Side-chain substitutions in a nanobody against a sulfur carrier protein

The target is the molybdopterin synthase sulfur carrier subunit from a Deltaproteobacteria bacterium.

Target sequence: MGTNTSASPRKQFFPEAIRMRITLRYFAAVREKLRRSEEERDLPAGATVRTVWEMLVQEHPELSVMEKSMSFAVAQEYVDRDHPLQDNDELACIPPVSGGR

Starting nanobody, numbered sequentially rather than by an antibody scheme: EVQLVESGGGQVETGGSLRLSCQASGSISKYFYIAWFRQRPGKEREFVATILNKGGATTYGSSVKGRFTISRDNAKSTVYLQMNSLKPEDTAVYYCYAYSSSSESWGQGTQVTVSS

All structures and binding outcomes here are computed predictions, not measurements.

Round 1 makes Ser101Ala in the binder's CDR3 loop, where the serine rests against target Glu59 and hydrogen-bonds to it. Predicted binding drops, so the starting design remains the running best. Alanine still touches Glu59 but has no hydroxyl, and the missing bond probably explains the loss.

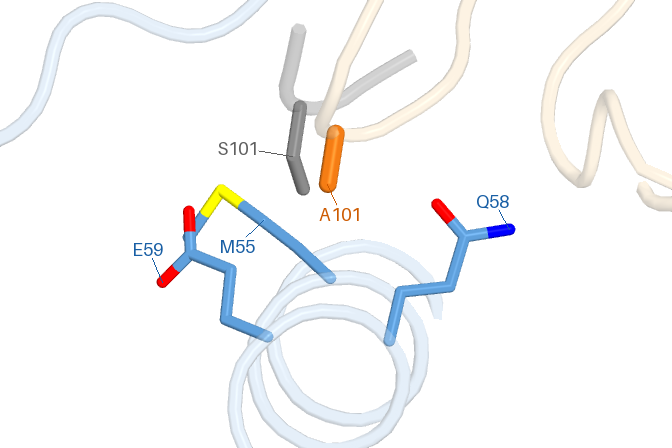
Ser101Ala beside target Met55, Gln58 and Glu59, with the old side chain gray, the new one orange and target residues blue. In every panel, a dashed line is a polar contact in that particular model; a bond that most other predictions lack is treated as absent in the text.

Round 2 pairs Leu52Asp with Ala57Ser in CDR2. The leucine lies against target Arg50, Thr51 and Glu54, while the alanine grazes Arg50. This variant is expected to bind more avidly and becomes the running best. Asp52 forms a salt bridge with target Arg50, and Ser57 hydrogen-bonds to target Asp82, although binder Ser101 loses its bond to Glu59. Either new polar pairing could account for the gain.

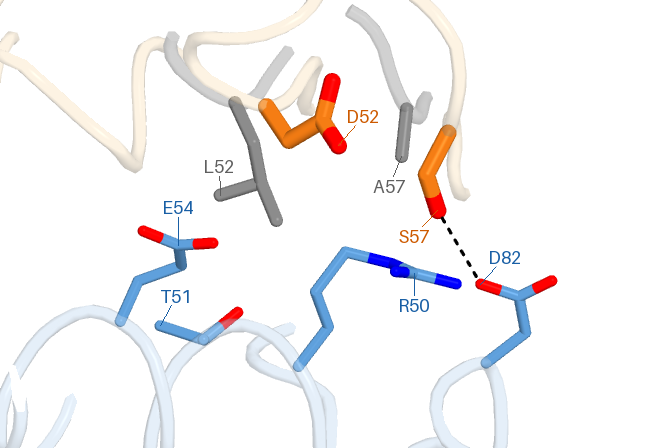
Leu52Asp and Ala57Ser with target Arg50, Thr51, Glu54 and Asp82.

Round 3 introduces Gly55Tyr at a CDR2 position with no lasting target contact. Computed binding goes up, and the tyrosine is kept. Its ring lies against target Arg50 and Glu54, and it hydrogen-bonds to Glu67. This added surface seems to outweigh a cost at binder Asp52, which loses its salt bridge and now sits near the target's similarly charged Glu54.

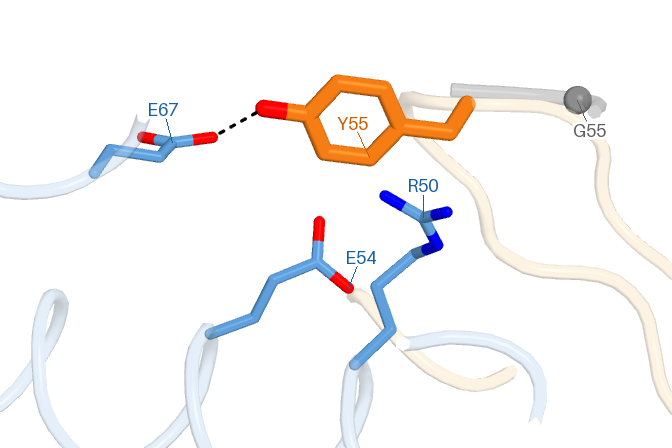
Gly55Tyr with target Arg50, Glu54 and Glu67, the old binder overlaid on the new pose.

Round 4 combines Tyr33His in CDR1 with Thr59Gly in CDR2. The tyrosine contacts target Pro44, Ala47 and Thr51 and bonds to the Ala45 backbone; the threonine only brushes Gly46 and Thr48. Against the running best, the prediction is far weaker, and the pair is dropped. No reliable complex emerges. A smaller, more polar ring may suit this largely nonpolar target loop poorly, though glycine could also loosen CDR2.

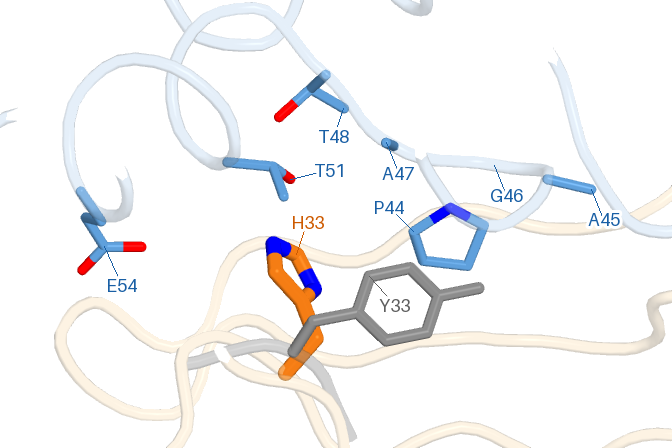
Tyr33His overlaid on the earlier design's pose, near target Pro44, Ala45, Ala47 and Thr51.

Round 5 tries Thr59Val and, in CDR3, Ser102Gly. Both old residues are peripheral, the threonine skimming target Gly46 and Thr48 and the serine skimming Gln58. Modelled binding holds steady, and neither is adopted. Val59 reaches target Pro84 and Gly102 makes no consistent contact, changes that apparently matter little or cancel out.

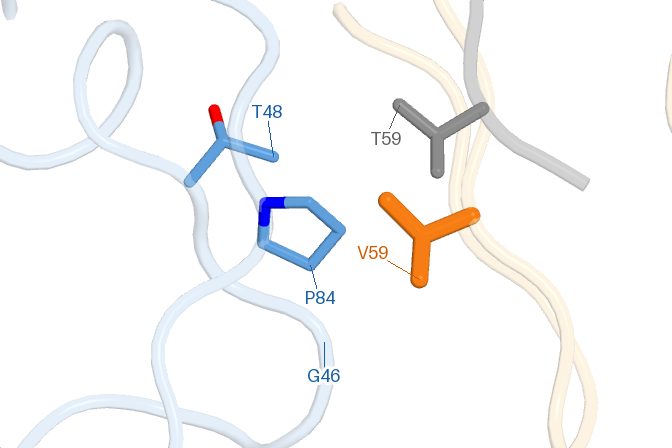
Thr59Val with target Gly46, Thr48 and Pro84.

Round 6 makes Tyr97Val and Ser101Ala in CDR3. The tyrosine sits on target Pro44, while the serine touches Met55, Gln58 and Glu59 and hydrogen-bonds to Gln58. This binder is expected to bind far less avidly than the running best and is discarded. Its placement is too uncertain to read contacts from, but valine may be too short to cover Pro44, and the lost serine hydroxyl could add to the cost.

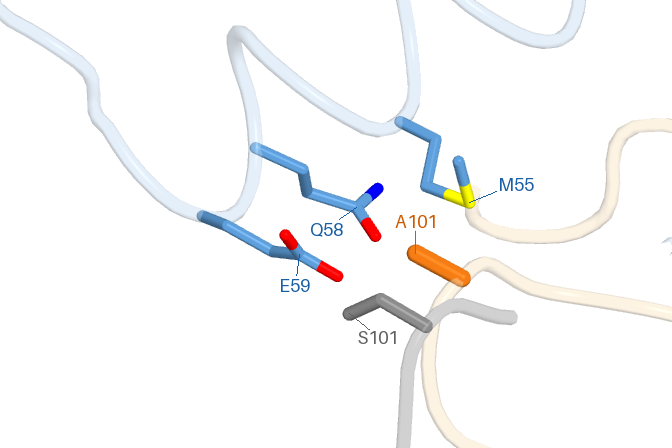
Ser101Ala near target Met55, Gln58 and Glu59.

Round 7 brings Phe32Leu in CDR1 and Tyr99Phe in CDR3. Phe32 leans on the target's helical Thr51, Glu54, Met55 and Gln58, and Tyr99 on its strand residues Leu43 and Pro44. Predicted binding stays put, as does the running best. Both replacements retain those contacts, and Phe99 adds target Met55. Hydrophobic bulk seems to matter more here than the ring at 32 or the hydroxyl at 99.

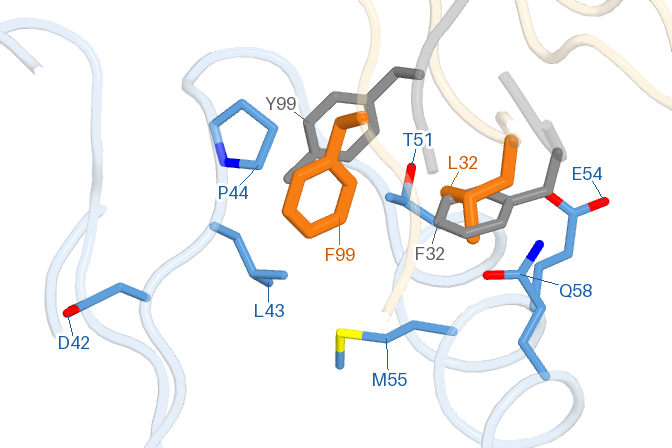
Phe32Leu and Tyr99Phe with target Leu43, Pro44, Thr51, Glu54, Met55 and Gln58.

Round 8 tests Tyr33Gln with Asp52Thr. The tyrosine covers the target around Pro44 and Ala47, and the aspartate touches target Arg50 near Glu54. Compared with the running best, the pair is computed to be far weaker and is set aside. It yields no dependable pose. Threonine removes a potential charge repulsion, but any benefit may be swamped by putting polar glutamine against a nonpolar patch.

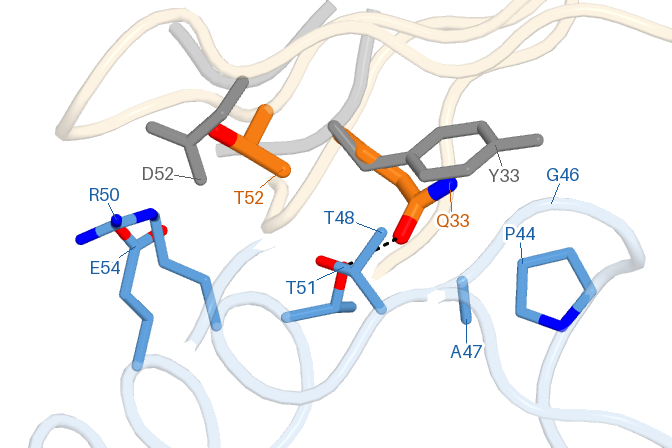
Tyr33Gln and Asp52Thr with target Pro44, Ala47, Arg50, Thr51 and Glu54.

Round 9 tries Asp52Tyr, at the contact with target Arg50, and Ser100Phe, at a CDR3 residue that grazes target Gln58. Predicted binding falls sharply, and neither is kept. The binder has no trustworthy placement; one or both large rings may simply lack room.

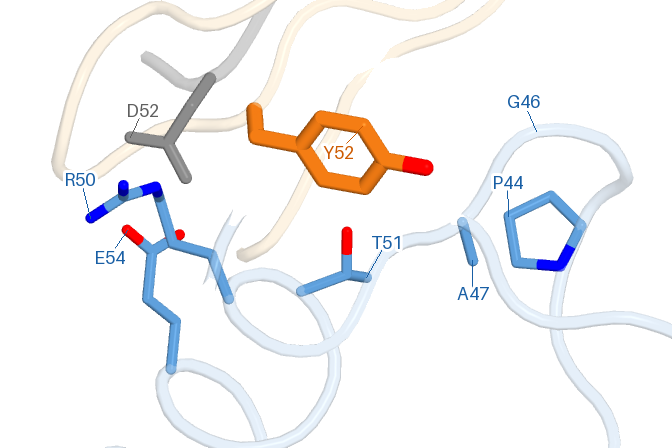
Asp52Tyr near target Arg50, Thr51 and Glu54.

Round 10 changes CDR1 neighbours with Phe32Ile and Tyr33Leu. The phenylalanine lies on the target helix from Thr51 to Gln58, while the tyrosine touches Pro44, Ala47 and Thr51 and bonds to the Ala45 backbone. The variant is predicted to bind more avidly and takes over as the running best. Ile32 preserves the helix contacts, Leu33 retains only Pro44, and binder Thr50 and Thr59 now hydrogen-bond to the backbone of target Gly46. Smaller hydrophobic side chains may let CDR2 settle against that loop, though the credit cannot be divided between them.

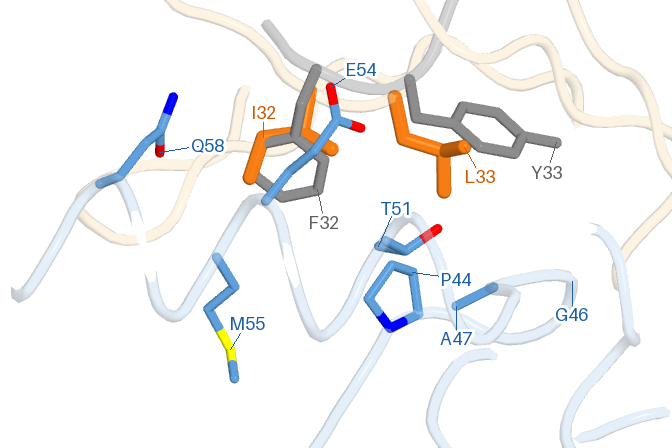
Phe32Ile and Tyr33Leu with target Pro44, Gly46, Thr51, Glu54, Met55 and Gln58.

Round 11 combines Ile32Phe, at that same contact with the target helix, and Ser100Asn, at the fringe of target Gln58. Modelled binding goes down, so the running best stands. Asn100 remains marginal, Phe32 misses target Thr51, and binder Lys30 and Ser101 lose their backbone hydrogen bonds to target Gln58. The larger ring may shift the binder on the helix, but asparagine could share the blame.

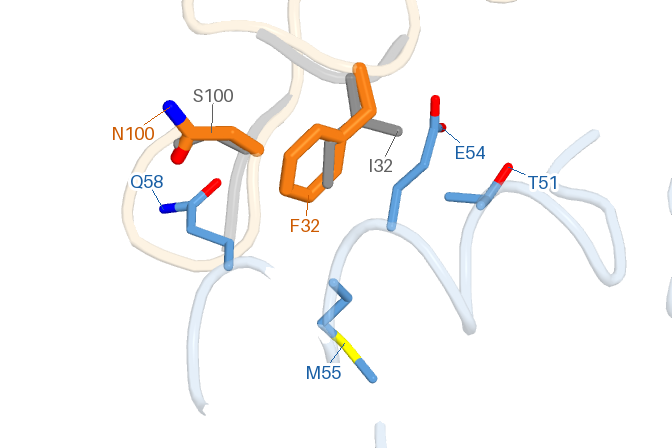
Ile32Phe and Ser100Asn with target Thr51, Glu54, Met55 and Gln58.

Round 12 makes Tyr55Thr and Tyr99His. Tyr55 engages target Arg50, Glu54 and Glu67, while Tyr99 now touches target Pro44 and Thr51. Next to the running best, the prediction is weaker, and both tyrosines stay. Thr55 reaches only Arg50 and His99 only Pro44, so reduced coverage and the missing Glu67 bond are the likely costs.

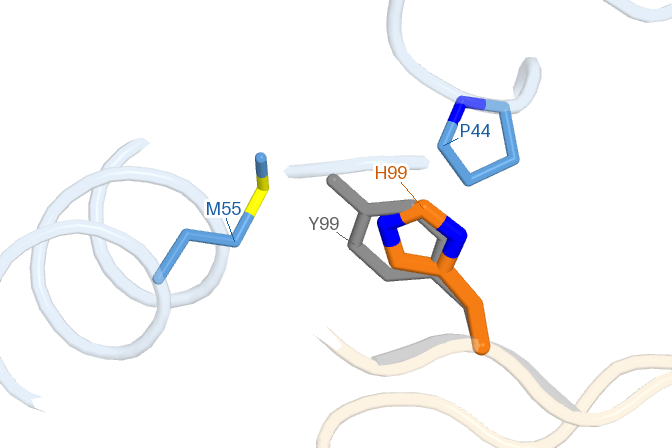
Tyr99His with target Pro44 and Met55, the old binder overlaid on the new pose.

Round 13 tries Ile32Ser and Tyr99Ile, replacing the isoleucine on the target helix and the tyrosine on target Pro44 and Thr51. Computed binding drops steeply, and the pair is rejected. Ser32 hardly reaches the helix, Ile99 holds only Pro44, and binder Ser101 no longer nestles against target Met55 and Gln58. Stripping hydrophobic cover from the helix is a plausible cause, with both substitutions implicated.

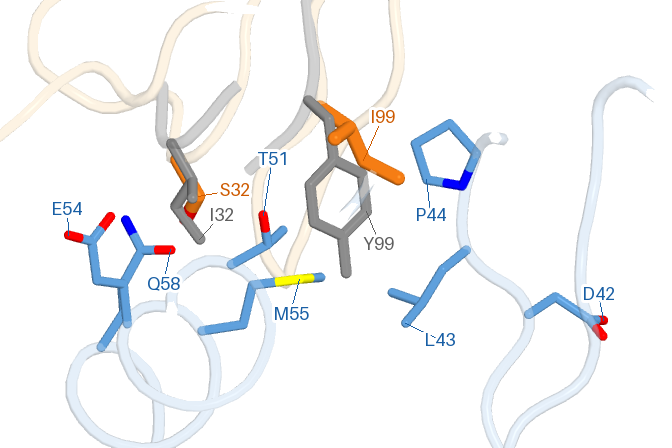
Ile32Ser and Tyr99Ile with target Pro44, Thr51, Glu54, Met55 and Gln58.

Round 14 tests Tyr99Trp alone, enlarging the ring that meets target Pro44 and Thr51. This binder is expected to bind about as avidly as the running best, which keeps its tyrosine. Tryptophan adds target Leu43 and Met55, but binder Ser57 loses its bond to target Asp82 and binder Ser101 fits less closely against Gln58. The gains and losses may cancel.

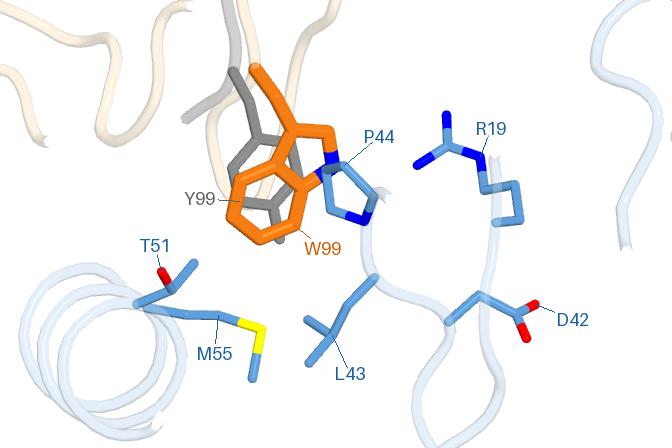
Tyr99Trp with target Leu43, Pro44, Thr51 and Met55.

Round 15 makes Asp52Glu, lengthening the acid that rests on target Arg50 near Glu54. Predicted binding goes down, so aspartate stays. Glu52 gains hydrogen bonds to target Thr48 and Thr51 while remaining near Glu54, so the contacts alone do not explain the drop. Confining a longer, charged side chain may cost more than those bonds return.

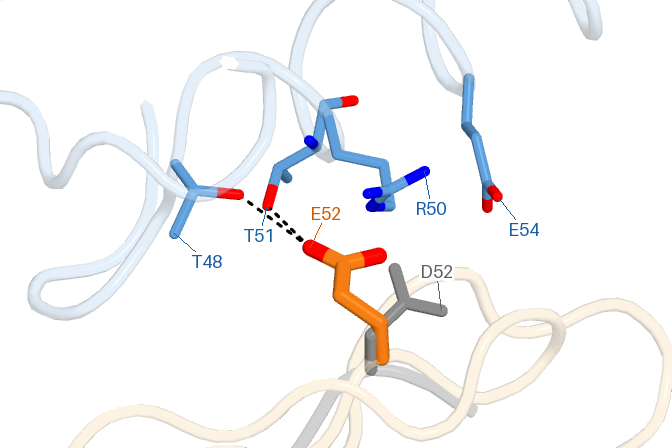
Asp52Glu with target Thr48, Arg50, Thr51 and Glu54.

Round 16 pairs Leu33Gly with Asp52Leu, at the contacts with target Pro44 and Arg50 respectively. Against the running best, modelled binding is far weaker, and neither carries forward. Leu52 still touches Arg50, but Gly33 makes no stable contact and binder Thr50 lets go of target Gly46. The missing side chain at 33 is the likelier cause, though it is not tested alone.

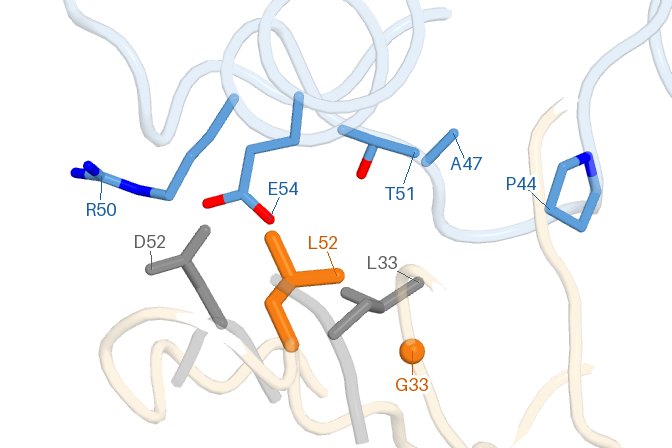
Asp52Leu and Leu33Gly with target Pro44, Ala47, Arg50, Thr51 and Glu54.

Round 17 tries Ser57Arg with Ser100Asn. Ser57 hydrogen-bonds to target Asp82, and Ser100 brushes target Gln58. Computed binding falls, and both serines remain. Arg57 forms a salt bridge with Asp82 but also presses against the target's positive Arg50, and binder Thr50 loses its bond to Gly46. Repulsion may outweigh the bridge, although Ser100Asn also appears in round 11 and could contribute both times.

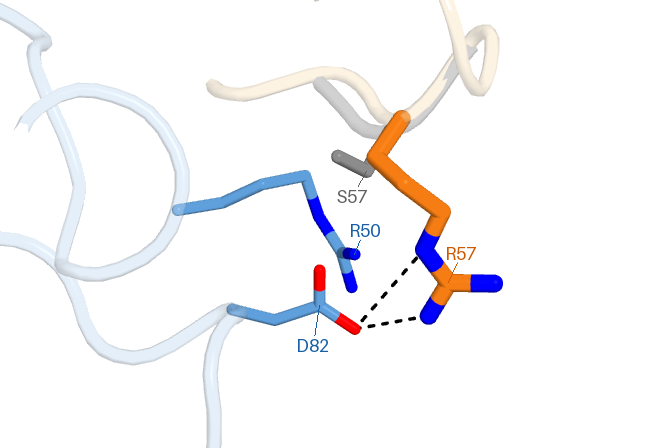
Ser57Arg with target Arg50 and Asp82.

Round 18 combines Leu33Glu, at the contact with target Pro44, and Lys54Arg, at a CDR2 residue that skims target Glu54. The variant is expected to bind far less avidly than the running best and is dropped. There is no reliable complex to inspect. Since Lys54Arg preserves its charge, suspicion falls mainly on placing an acid against nonpolar proline.

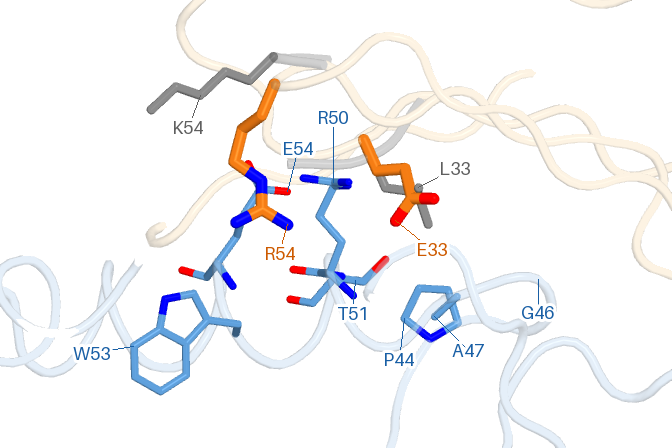
Leu33Glu and Lys54Arg overlaid on the earlier design's pose, near target Pro44, Ala47, Arg50 and Glu54.

Round 19 makes Thr58Ala and Ser101Ala. The CDR2 threonine has no persistent target contact, while the serine touches target Met55, Gln58 and Glu59 and bonds to Gln58. Predicted binding stays put, and the running best is unchanged. Ala58 remains off the interface, and Ala101 gives up only the side-chain hydrogen bond. Unlike in round 1, the hydroxyl seems dispensable, perhaps because the backbone bond to Gln58 suffices.

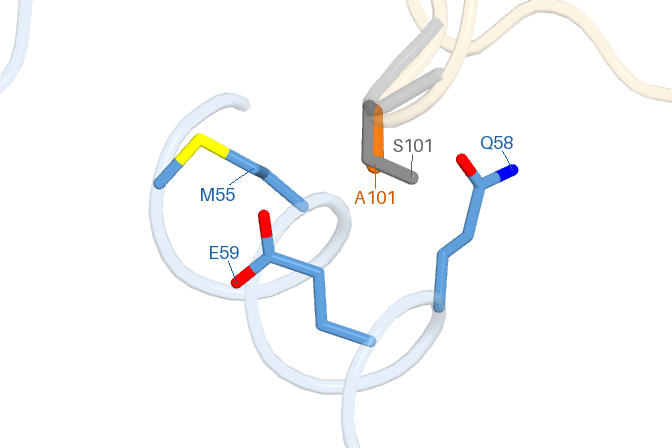
Ser101Ala alongside target Met55, Gln58 and Glu59.

The overall best is the round 10 design, which carries Phe32Ile, Tyr33Leu, Leu52Asp, Gly55Tyr and Ala57Ser. It is predicted to bind far better than the start, with a confidently modelled interface.

Final sequence: EVQLVESGGGQVETGGSLRLSCQASGSISKYILIAWFRQRPGKEREFVATIDNKYGSTTYGSSVKGRFTISRDNAKSTVYLQMNSLKPEDTAVYYCYAYSSSSESWGQGTQVTVSS

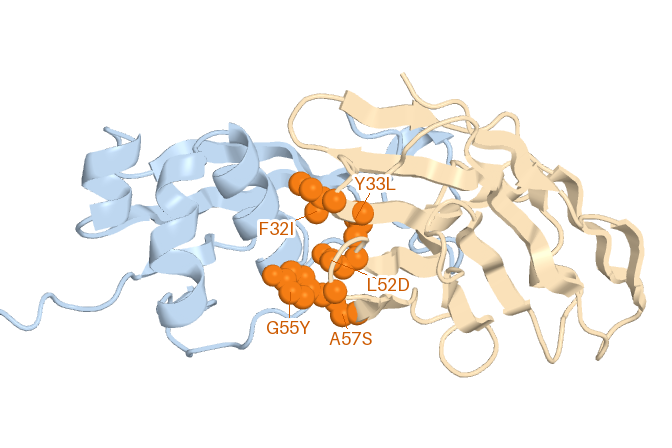
The whole final complex, with the target pale blue, the binder pale orange and side chains that differ from the start as orange spheres.

The predictions favor a binder that lays hydrophobic side chains across target Pro44 and the helix face from Thr51 to Gln58. On the binder, that means isoleucine at 32 paired with leucine at 33, tyrosine retained at 97, and a large aromatic at 99, where tyrosine, phenylalanine and tryptophan look comparable.

Around this centre, they favor well-placed polar groups. Binder Tyr55, reaching target Arg50, Glu54 and Glu67, is the one gain traced to a single substitution. Short side chains work as a pair at 52 and 57, with aspartate beside target Arg50 and serine bonding to target Asp82. In the best model, binder Thr50 and Thr59 also hold the target's Gly46 backbone, Lys30 and Ser101 hold its Gln58, Glu104 pairs with its Arg19, and framework residues cover its Ile18.

The predictions argue against glutamate at binder position 52. Less directly, because these substitutions come in pairs, they discourage histidine, glutamine, glutamate or glycine at 33, serine at 32, smaller replacements for the tyrosines at 55, 97 and 99, large rings at 52 and 100, and arginine at 57. Extra contacts alone do not ensure better predicted binding, so each is best weighed against nearby charges and what the rest of the interface gives up.